# Fitting a helical minibinder to ribosomal protein bL25

The surface of bacterial large ribosomal subunit protein bL25 mixes acidic, basic and nonpolar side chains across strands and loops. A binder must repay the cost of stripping water from whichever groups it covers. Which side chains can do that?

Target sequence: MAFKLEVEKRDKGVAPELRAAGNIPAVVYGPKQEPISLVINKIHFEKLLQEAGESSIVNLEGLDEEMEVLIQDVAFNAEKGGVEHVDFYAIERGKELTTNVALHFEGESPATKNGATVIKVLHELEVTCRPSDLPSEVIVDISKLIDENSVITVGDLEIGESVTVSEETEAVVATIAAAREEEPETVPESVPEVDASDSVAEAEASATEEESEG

Starting binder, 91 residues: SEEEEVEELKQKVFKEMRSIHKEIVEEIEELASEGGPEEIEEIIDEIIELRAEYIEELSKQDDSEEFQEIFDEFEESADEAIIKIFEKIKK

This is the structural model for those sequences.
């Protein structure tokens, strides 16, 4: 579970040269940690990210002292793909940190046997806890969704008393959508959620078309 | 614990600086349907280095009242980077 990543300190203002050499800029910061601008190898980091995920502790090597960090944020380049920049958060043992933890949905909902569909509203939670209490994932047991009135909220999850969740306890994590095939479309021909938006959009589009054609 | 509250505020500001970076990249991609990749990289690199400067400034600050000012300066500088993009595209 201990991941290691070689880094080098860098001067600010050299990011273009780093990218040409197959490296990416990074920064580490945190409680009482003076920020350090870093260089990391792009391929090595992307491989580590695949193995570790963003919820794992990483040991940075190549500094005066080894440093335990969490991957705080990763910037991706949508056009070229791949990692563009990394923020590391220096861990203070005994102090709390805030990060996102993946939700892992397990089990089978009895409601799906009746033609209903499970809707997964949240896929991750933002949590605050000590590093030693950080779960790698949170298990959501959808077998508790027994009928169309069932809902799993953040408050229903077993996260541990030492972990604080940023989302409201009443926020929905997963629920059941009834099968719609059984009813004729007695709701406006537009989809209910889309009806309000589409109705406004259609009114605007109709007005625009009349102006254009008139 | 005052120190914990200050650190929570700092982390919040770091996150907001990150959010602005992502918004800028999104705007650049919308504008650069015909733009060159090198111009995009330059702006992104400027924002990366700008964040590094303001992260350093924020880390030195113990007064939470200054956090908002530091963030506002970062946001204003990021807007200047966006304006540079618009000026290059208009040429």
């Amino acid at each position: 579970m201990a991941f290691k990543l070689e880094v080098e300190k860098r001067d600010k203002g050299v990011a273009p040269e780093l990218r040409a050499a197959g490296n990416i800029p990074a920064v580490v910061y945190g409680p009482k940690q003076e920020p350090i601008s870093l260089v990391i190898n792009k391929i090595h980091f992307e491989k580590l990210l695949q193995e570790a995920g963003e919820s794992s502790i990483v040991n940075l090597e190549g500094l005066d002292e080894e440093m335990e960090v969490l991957i705080q944020d990763v910037a991706f380049n949508a056009e070229k793909g791949g990692v563009e920049h990394v923020d590391f958060y220096a861990i203070e043992r005994g102090k709390e940190l805030t990060t996102n933890v993946a939700l892992h949905f397990e089990g089978e909902s009895p409601a799906t046997k009746n033609g209903a569909t499970v809707i997964k509203v949240l896929h991750e939670l933002e949590v605050t806890c000590r590093p030693s209490d950080l779960p790698s994932e949170v298990i959501v047991d959808i077998s508790k969704l027994i009928d169309e009135n069932s809902v799993i909220t953040v408050g229903d999850l077993e996260i541990g008393e030492s972990v604080t969740v940023s989302e409201e306890t009443e926020a929905v994590v997963a629920t059941i959508a009834a099968a719609r095939e059984e009813e004729p479309e007695t709701v406006p021909e537009s989809v209910p959620e889309v009806d309000a938006s589409d109705s406004v959009a259609e009114a605007e589009a109709s007005a625009t078309e009349e102006e254009s054609e008139g | 614990s005052e120190e914990e509250e200050v650190e929570e505020l700092k982390q919040k500001v770091f996150k907001e600086m990150r959010s602005i970076h992502k918004e800028i990249v999104e705007e650049i991609e919308e504008l650069a349907s015909e733009g060159g990749p090198e111009e995009i990289e330059e702006i992104i690199d400027e924002i990366i280095e700008l964040r590094a400067e303001y992260i350093e400034e924020l880390s030195k600050q113990d007064d939470s009242e200054e956090f908002q000012e530091i963030f506002d300066e970062f946001e204003e500088s990021a807007d200047e980077a966006i304006i540079k993009i618009f000026e290059k595209i208009k040429k």

All structures and binding effects here are computed, not measured, and may be mistaken. Each candidate mutates the best design so far and is compared with it.

## 1. Glu7→Asp

The starting binder has no reliable pose, so its Glu7, in helix 1, has no known partner. Would this candidate bind better or worse?

Neither; predicted binding is about the same. The shorter acid leaves the pose unsettled and is not kept.

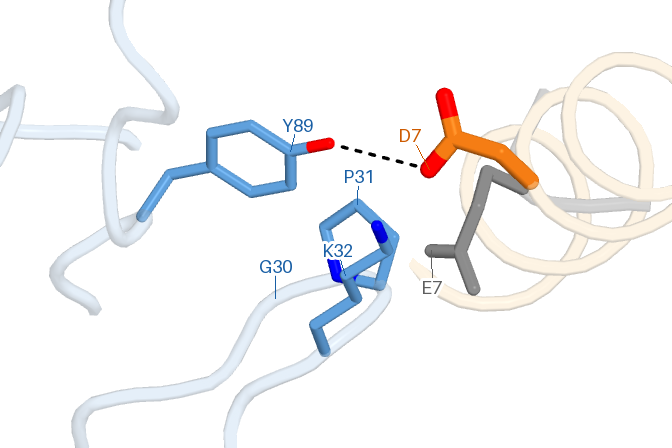
Glu7→Asp near target Pro31, Lys32 and Tyr89, with the old side chain gray, the new one orange and target residues blue. In every panel, a dashed line is a polar contact in that particular model; the text follows the consensus of the predictions, so the two can differ.

## 2. Glu7→Tyr

What does an aromatic ring at the same position do to binding?

It impairs predicted binding. With still no dependable pose, contacts cannot explain why.

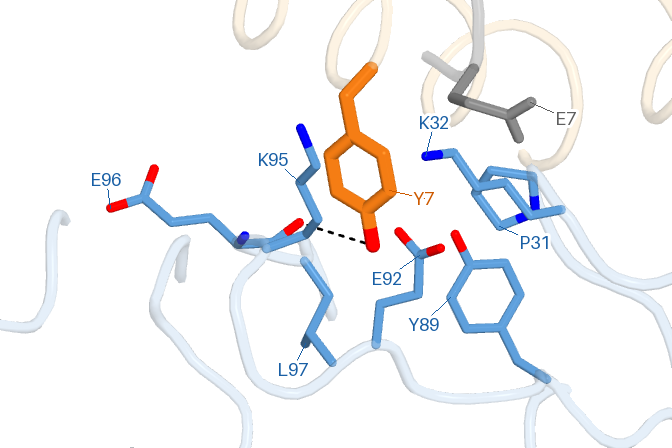
Glu7→Tyr near target Pro31, Lys32 and Tyr89.

## 3. Ile48→Tyr

Ile48, in helix 2, also lacks a known partner. Would tyrosine here disrupt binding?

Yes, predicted binding weakens. The pose remains uncertain, leaving the cause open.

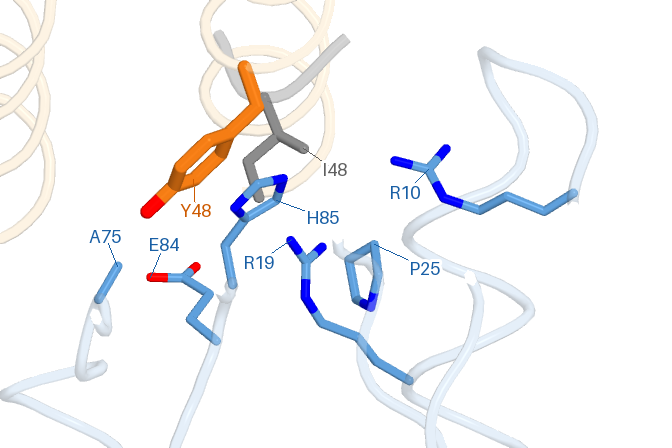
Ile48→Tyr near target Arg19, Glu84 and His85.

## 4. Glu29→Arg

Glu29, in helix 1, has no assignable contacts. True or false: reversing its charge strengthens binding.

True, predicted binding improves greatly, and the mutation is kept. A credible pose emerges, with Arg29 hydrogen-bonding to target Asn77 and forming a salt bridge with target Glu84. Replacing likely repulsion with attraction probably helps seat the binder.

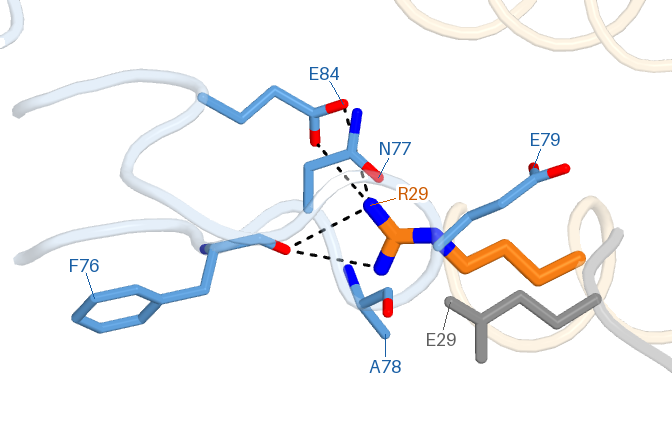
Glu29→Arg near target Asn77 and Glu84.

## 5. Lys15→Arg

Lys15, in helix 1, forms a salt bridge with target Glu126. Would arginine bind better or worse?

Far worse, by prediction. Arg15 loses the bridge and only grazes target Asn100. The charge is conserved, so the broader guanidinium group may simply fit poorly.

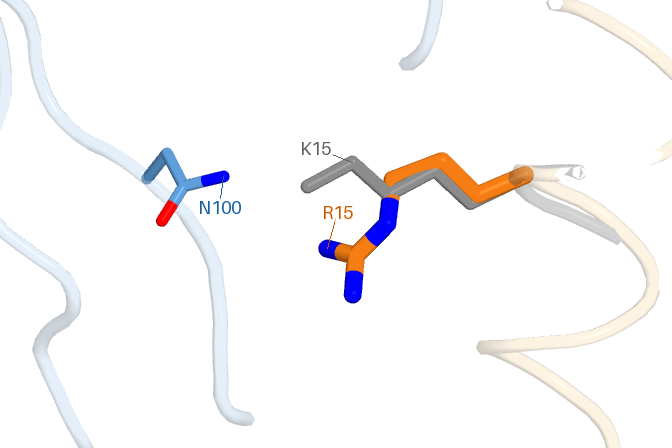
Lys15→Arg near target Asn100, with the old binder superimposed on the new pose.

## 6. Glu56→Val

Glu56, in helix 2, pairs with target Lys12. Explain what valine does to binding.

It lowers predicted affinity. Val56 rests against target Pro35, apparently too little compensation for the lost salt bridge and valine's poor helix propensity.

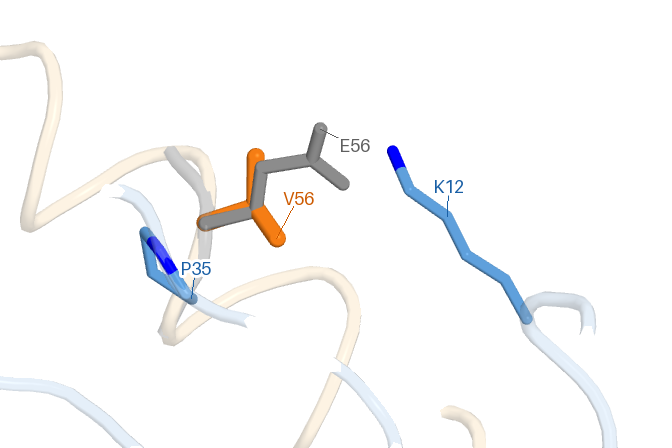
Glu56→Val near target Lys12 and Pro35.

## 7. Ser59→His

Ser59, in helix 2, lies against target Pro35. Would histidine disrupt binding?

Yes, severely, in the prediction. The binder no longer settles into a pose, perhaps because the ring is hard to accommodate where serine sits.

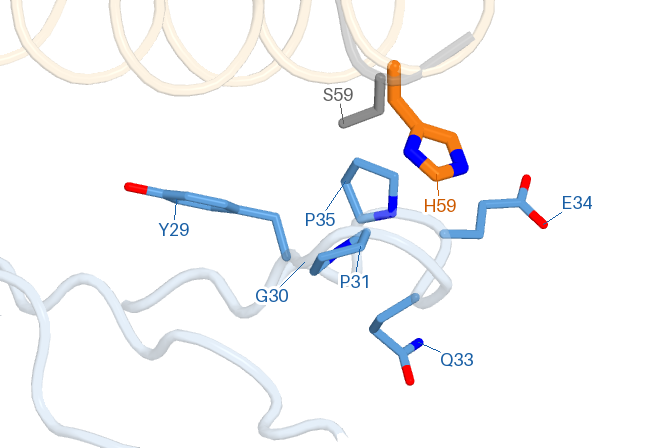
Ser59→His near target Gln33, Glu34 and Pro35.

## 8. Glu7→Phe

Glu7 now rests on target Pro31. True or false: phenylalanine strengthens binding.

False; predicted binding is much weaker, and the pose becomes unreliable. Aromatic rings often stack well on proline, but both tried here fare poorly, suggesting that this position prefers something smaller or acidic.

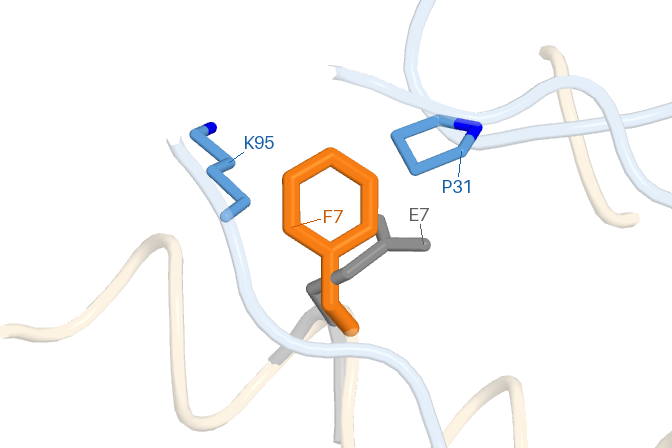
Glu7→Phe near target Pro31 and Lys95, with the candidate superimposed on the earlier pose.

## 9. Ala52→Gly

Ala52, in helix 2, just brushes target Lys12 and Ser37. Would glycine bind better or worse?

Worse, according to the prediction. Gly52 makes no lasting contact, binder Glu41 leaves target Lys80, and binder Glu49 loses its hydrogen bond to the backbone of target Gly13. Glycine may loosen the helix carrying all three.

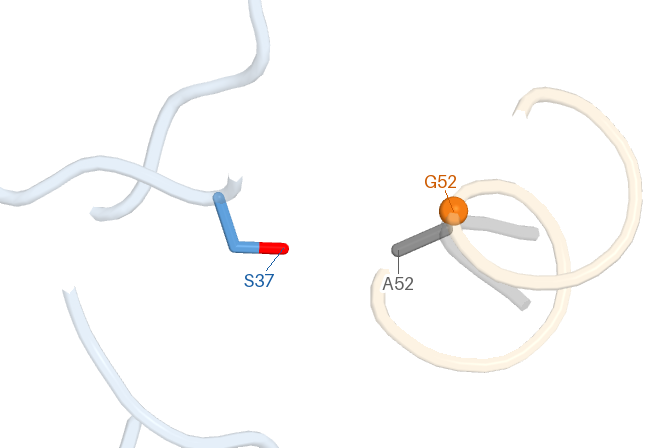
Ala52→Gly near target Ser37.

## 10. Ile48→Tyr

With Arg29 in place, Ile48 sits against target His85. What does tyrosine do now?

It enhances predicted binding and is kept. Tyr48 lies against target Glu84 and His85 and hydrogen-bonds to Glu84, although binder Arg29 loses its hydrogen bond to target Asn77 and binder Glu41 its contact with target Lys80. The contrast with candidate 3 suggests that tyrosine helps only once the binder is seated.

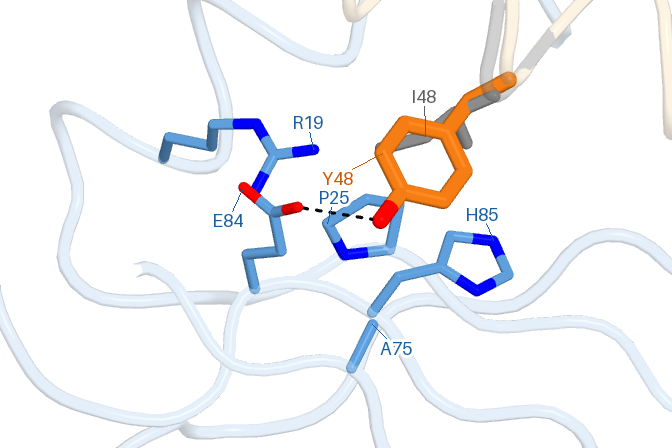
Ile48→Tyr near target Glu84 and His85.

## 11. Glu7→Asp/Arg51→His/Ser59→His

Glu7 and Ser59 touch target Pro31 and Pro35, respectively, while Arg51, in helix 2, pairs with target Asp87. Would these mutations disrupt binding?

Yes, predicted affinity falls. Asp7 stays on Pro31, His59 spreads across target Gln33, Glu34 and Pro35, and His51 offers Asp87 a hydrogen bond in place of a salt bridge. Binder Arg18 also changes partners. The lost bridge or the bulk at 59 could be responsible, but their effects cannot be separated.

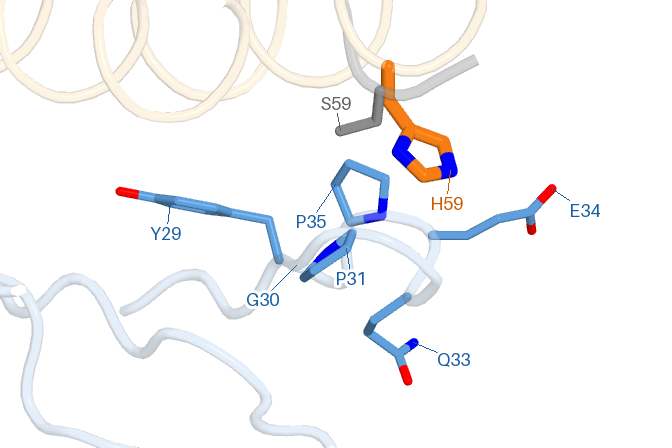
Ser59→His near target Gln33, Glu34 and Pro35.

## 12. Arg18→Leu

Arg18, in helix 1, hydrogen-bonds to target Tyr29 and lies against target Gln72, Asp73 and Asp87. True or false: leucine strengthens binding.

False; modelled binding weakens. Of those partners, Leu18 keeps only Asp73, and new salt bridges from binder Glu7 to target Lys32 and Lys95 do not rescue it. This polar, acidic patch probably favors a long, positively charged hydrogen-bond donor.

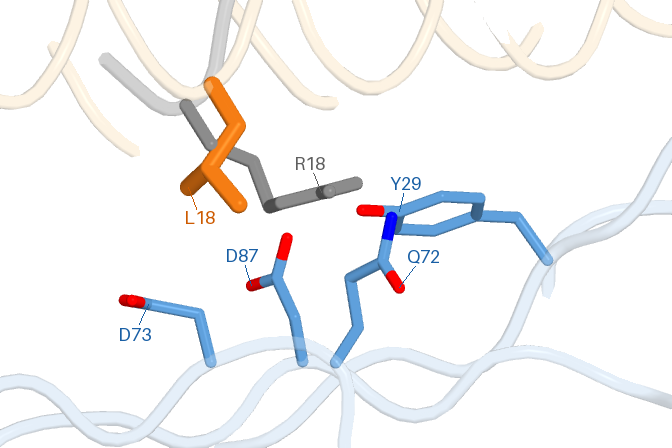
Arg18→Leu near target Tyr29, Gln72, Asp73 and Asp87.

## 13. Glu7→Asp/Gln11→Asp/Arg29→Glu

In helix 1, Glu7 touches target Pro31, Gln11 hydrogen-bonds to target Tyr89, and Arg29 contacts target Asn77 and pairs with target Glu84. Would this candidate bind better or worse?

It is predicted to bind worse. Asp11 retains the hydrogen bond, and Asp7 pairs with target Lys32 and Lys95 while nearing target Glu92. Glu29, however, confronts Glu84 with a like charge. Candidate 4 makes that the likeliest cause, though it is not isolated here.

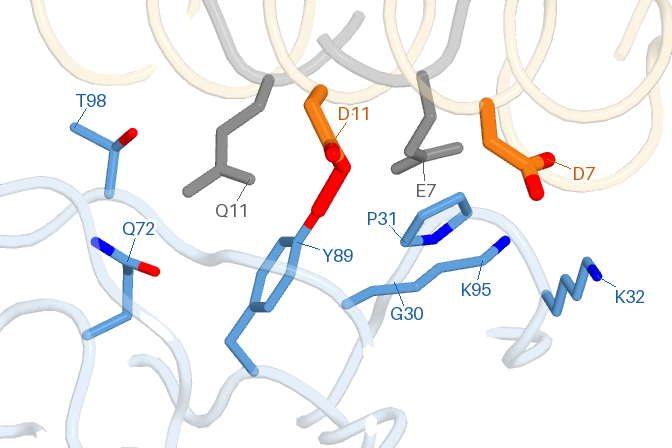
Glu7→Asp/Gln11→Asp near target Pro31, Lys32, Tyr89 and Lys95.

## 14. Glu4→Asp

Glu4, early in helix 1, makes no persistent target contact. Explain what aspartate does to binding.

It leaves predicted binding essentially unchanged and is not kept. Asp4 finds no partner either, so side-chain length probably matters little here.

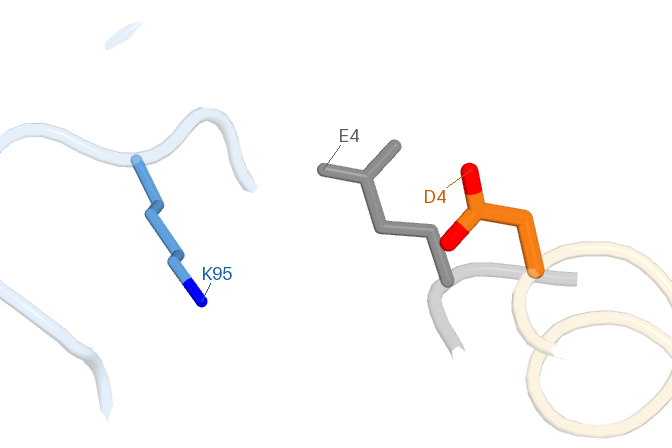
Glu4→Asp with target Lys95.

## 15. Ser33→Arg/Ala52→Phe/Glu56→Gln

Ser33, in helix 1, grazes target Glu79, Ala52 now has no lasting contact, and Glu56 pairs with target Lys12. Would these mutations disrupt binding?

No, they enhance predicted binding, and all three are kept. Arg33 forms a salt bridge with Glu79, Phe52 nestles against target Val27, Pro35, Ile36 and Ser37, and Gln56 rests on Pro35.

The new charge pair and buried ring plausibly outweigh the bridge lost at 56, though no mutation can be credited alone. Glutamine also suits a helix better than valine does, and in this design binder Glu53 pairs with target Lys12.

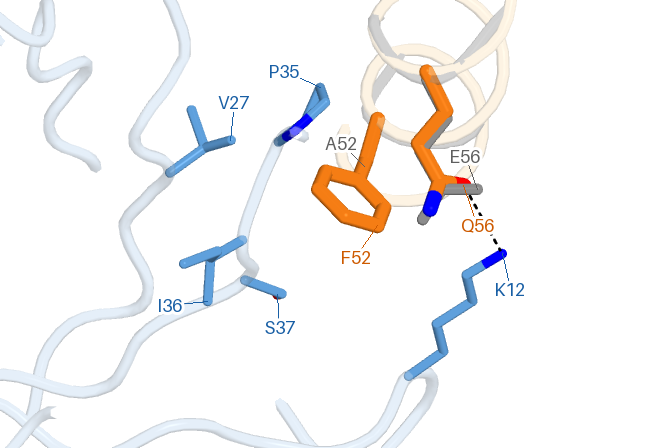
Ala52→Phe/Glu56→Gln near target Lys12, Val27, Pro35, Ile36 and Ser37.

## 16. Phe14→Met/Arg18→Tyr/Arg51→Tyr

Phe14, in helix 1, lies against target Tyr29. Arg18 hydrogen-bonds to that tyrosine and touches target Gln72, Asp73 and Asp87, while Arg51 pairs with Asp87. True or false: these mutations strengthen binding.

False; predicted binding drops sharply, and no trustworthy pose remains. Removing two positive charges beside the target's aspartates is a plausible cause, consistent with candidates 11 and 12, but losing the Phe14 ring may contribute.

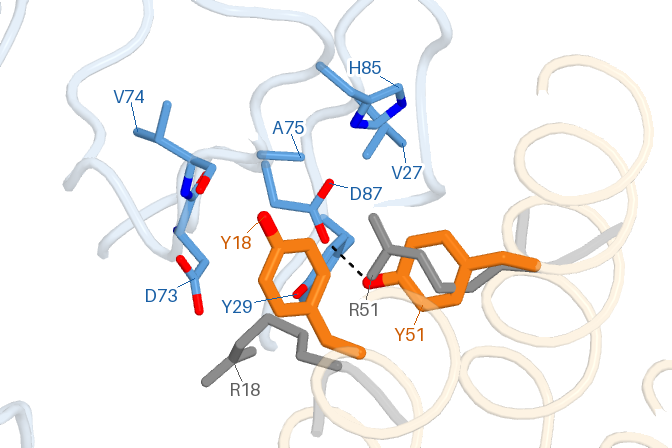
Arg18→Tyr/Arg51→Tyr near target Tyr29, Asp73 and Asp87.

## 17. Glu41→Met

Glu41, in helix 2, touches target Lys80 but sits near the like charge of target Glu84. Would methionine bind better or worse?

Neither; predicted binding is about the same, so glutamate stays. Met41 lies against target Arg19 and Glu84, and binder Glu49 hydrogen-bonds to the backbone of target Gly13. Relief from repulsion may be offset by leaving Lys80.

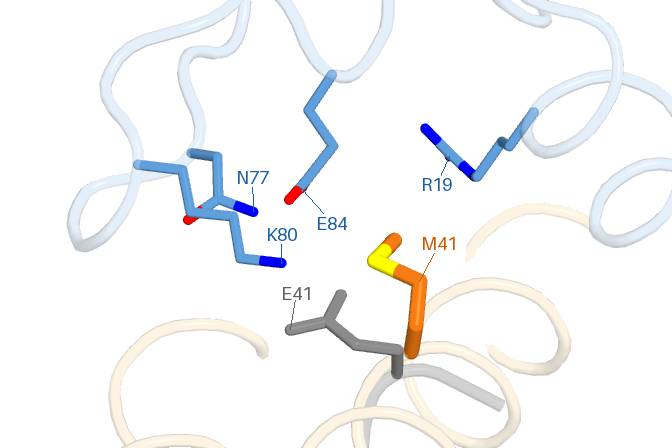
Glu41→Met near target Arg19, Lys80 and Glu84.

## What the target wants from a binder

The best design overall is candidate 15, carrying Glu29→Arg/Ser33→Arg/Ile48→Tyr/Ala52→Phe/Glu56→Gln. It has a confidently modelled interface and is predicted to bind far better than the start.

Final sequence: SEEEEVEELKQKVFKEMRSIHKEIVEEIRELAREGGPEEIEEIIDEIYELRFEYIQELSKQDDSEEFQEIFDEFEESADEAIIKIFEKIKK

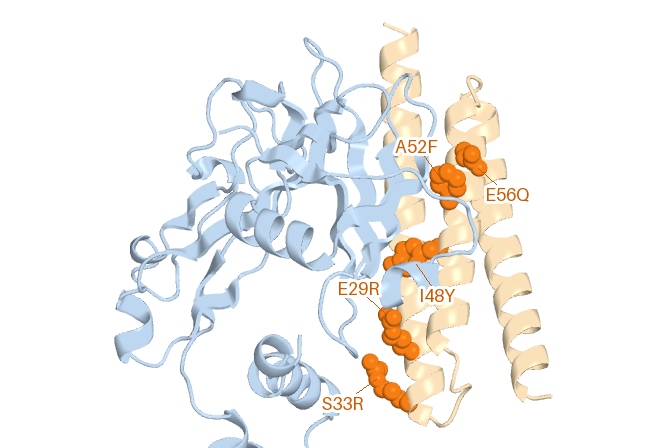
The final complex, with the target pale blue, the binder pale orange and side chains that differ from the start as orange spheres.

The predictions favor positive side chains facing the target's acids. Binder Arg29 pairs with target Glu84, the largest single gain, while binder Lys15, Arg18 and Arg51 meet target Glu126, Asp73 and Asp87. Binder Lys22 and Arg33 add bridges to target Asp73 and Glu79, though neither is tested alone. Conversely, binder Asp45, Glu49 and Glu53 complement target Arg19, Arg10 and Lys12.

Aromatic rings are favored in particular places: binder Tyr48 beside target Glu84 and His85, Phe52 on the patch around target Val27 and Pro35, and Phe14 against target Tyr29. Of these, only Tyr48 has its benefit isolated.

On the binder, the predictions argue against aromatics at 7, arginine at 15, an acid at 29, glycine at 52, valine at 56 and histidine at 59. They also favor keeping the positive charges at 18 and, less certainly, 51.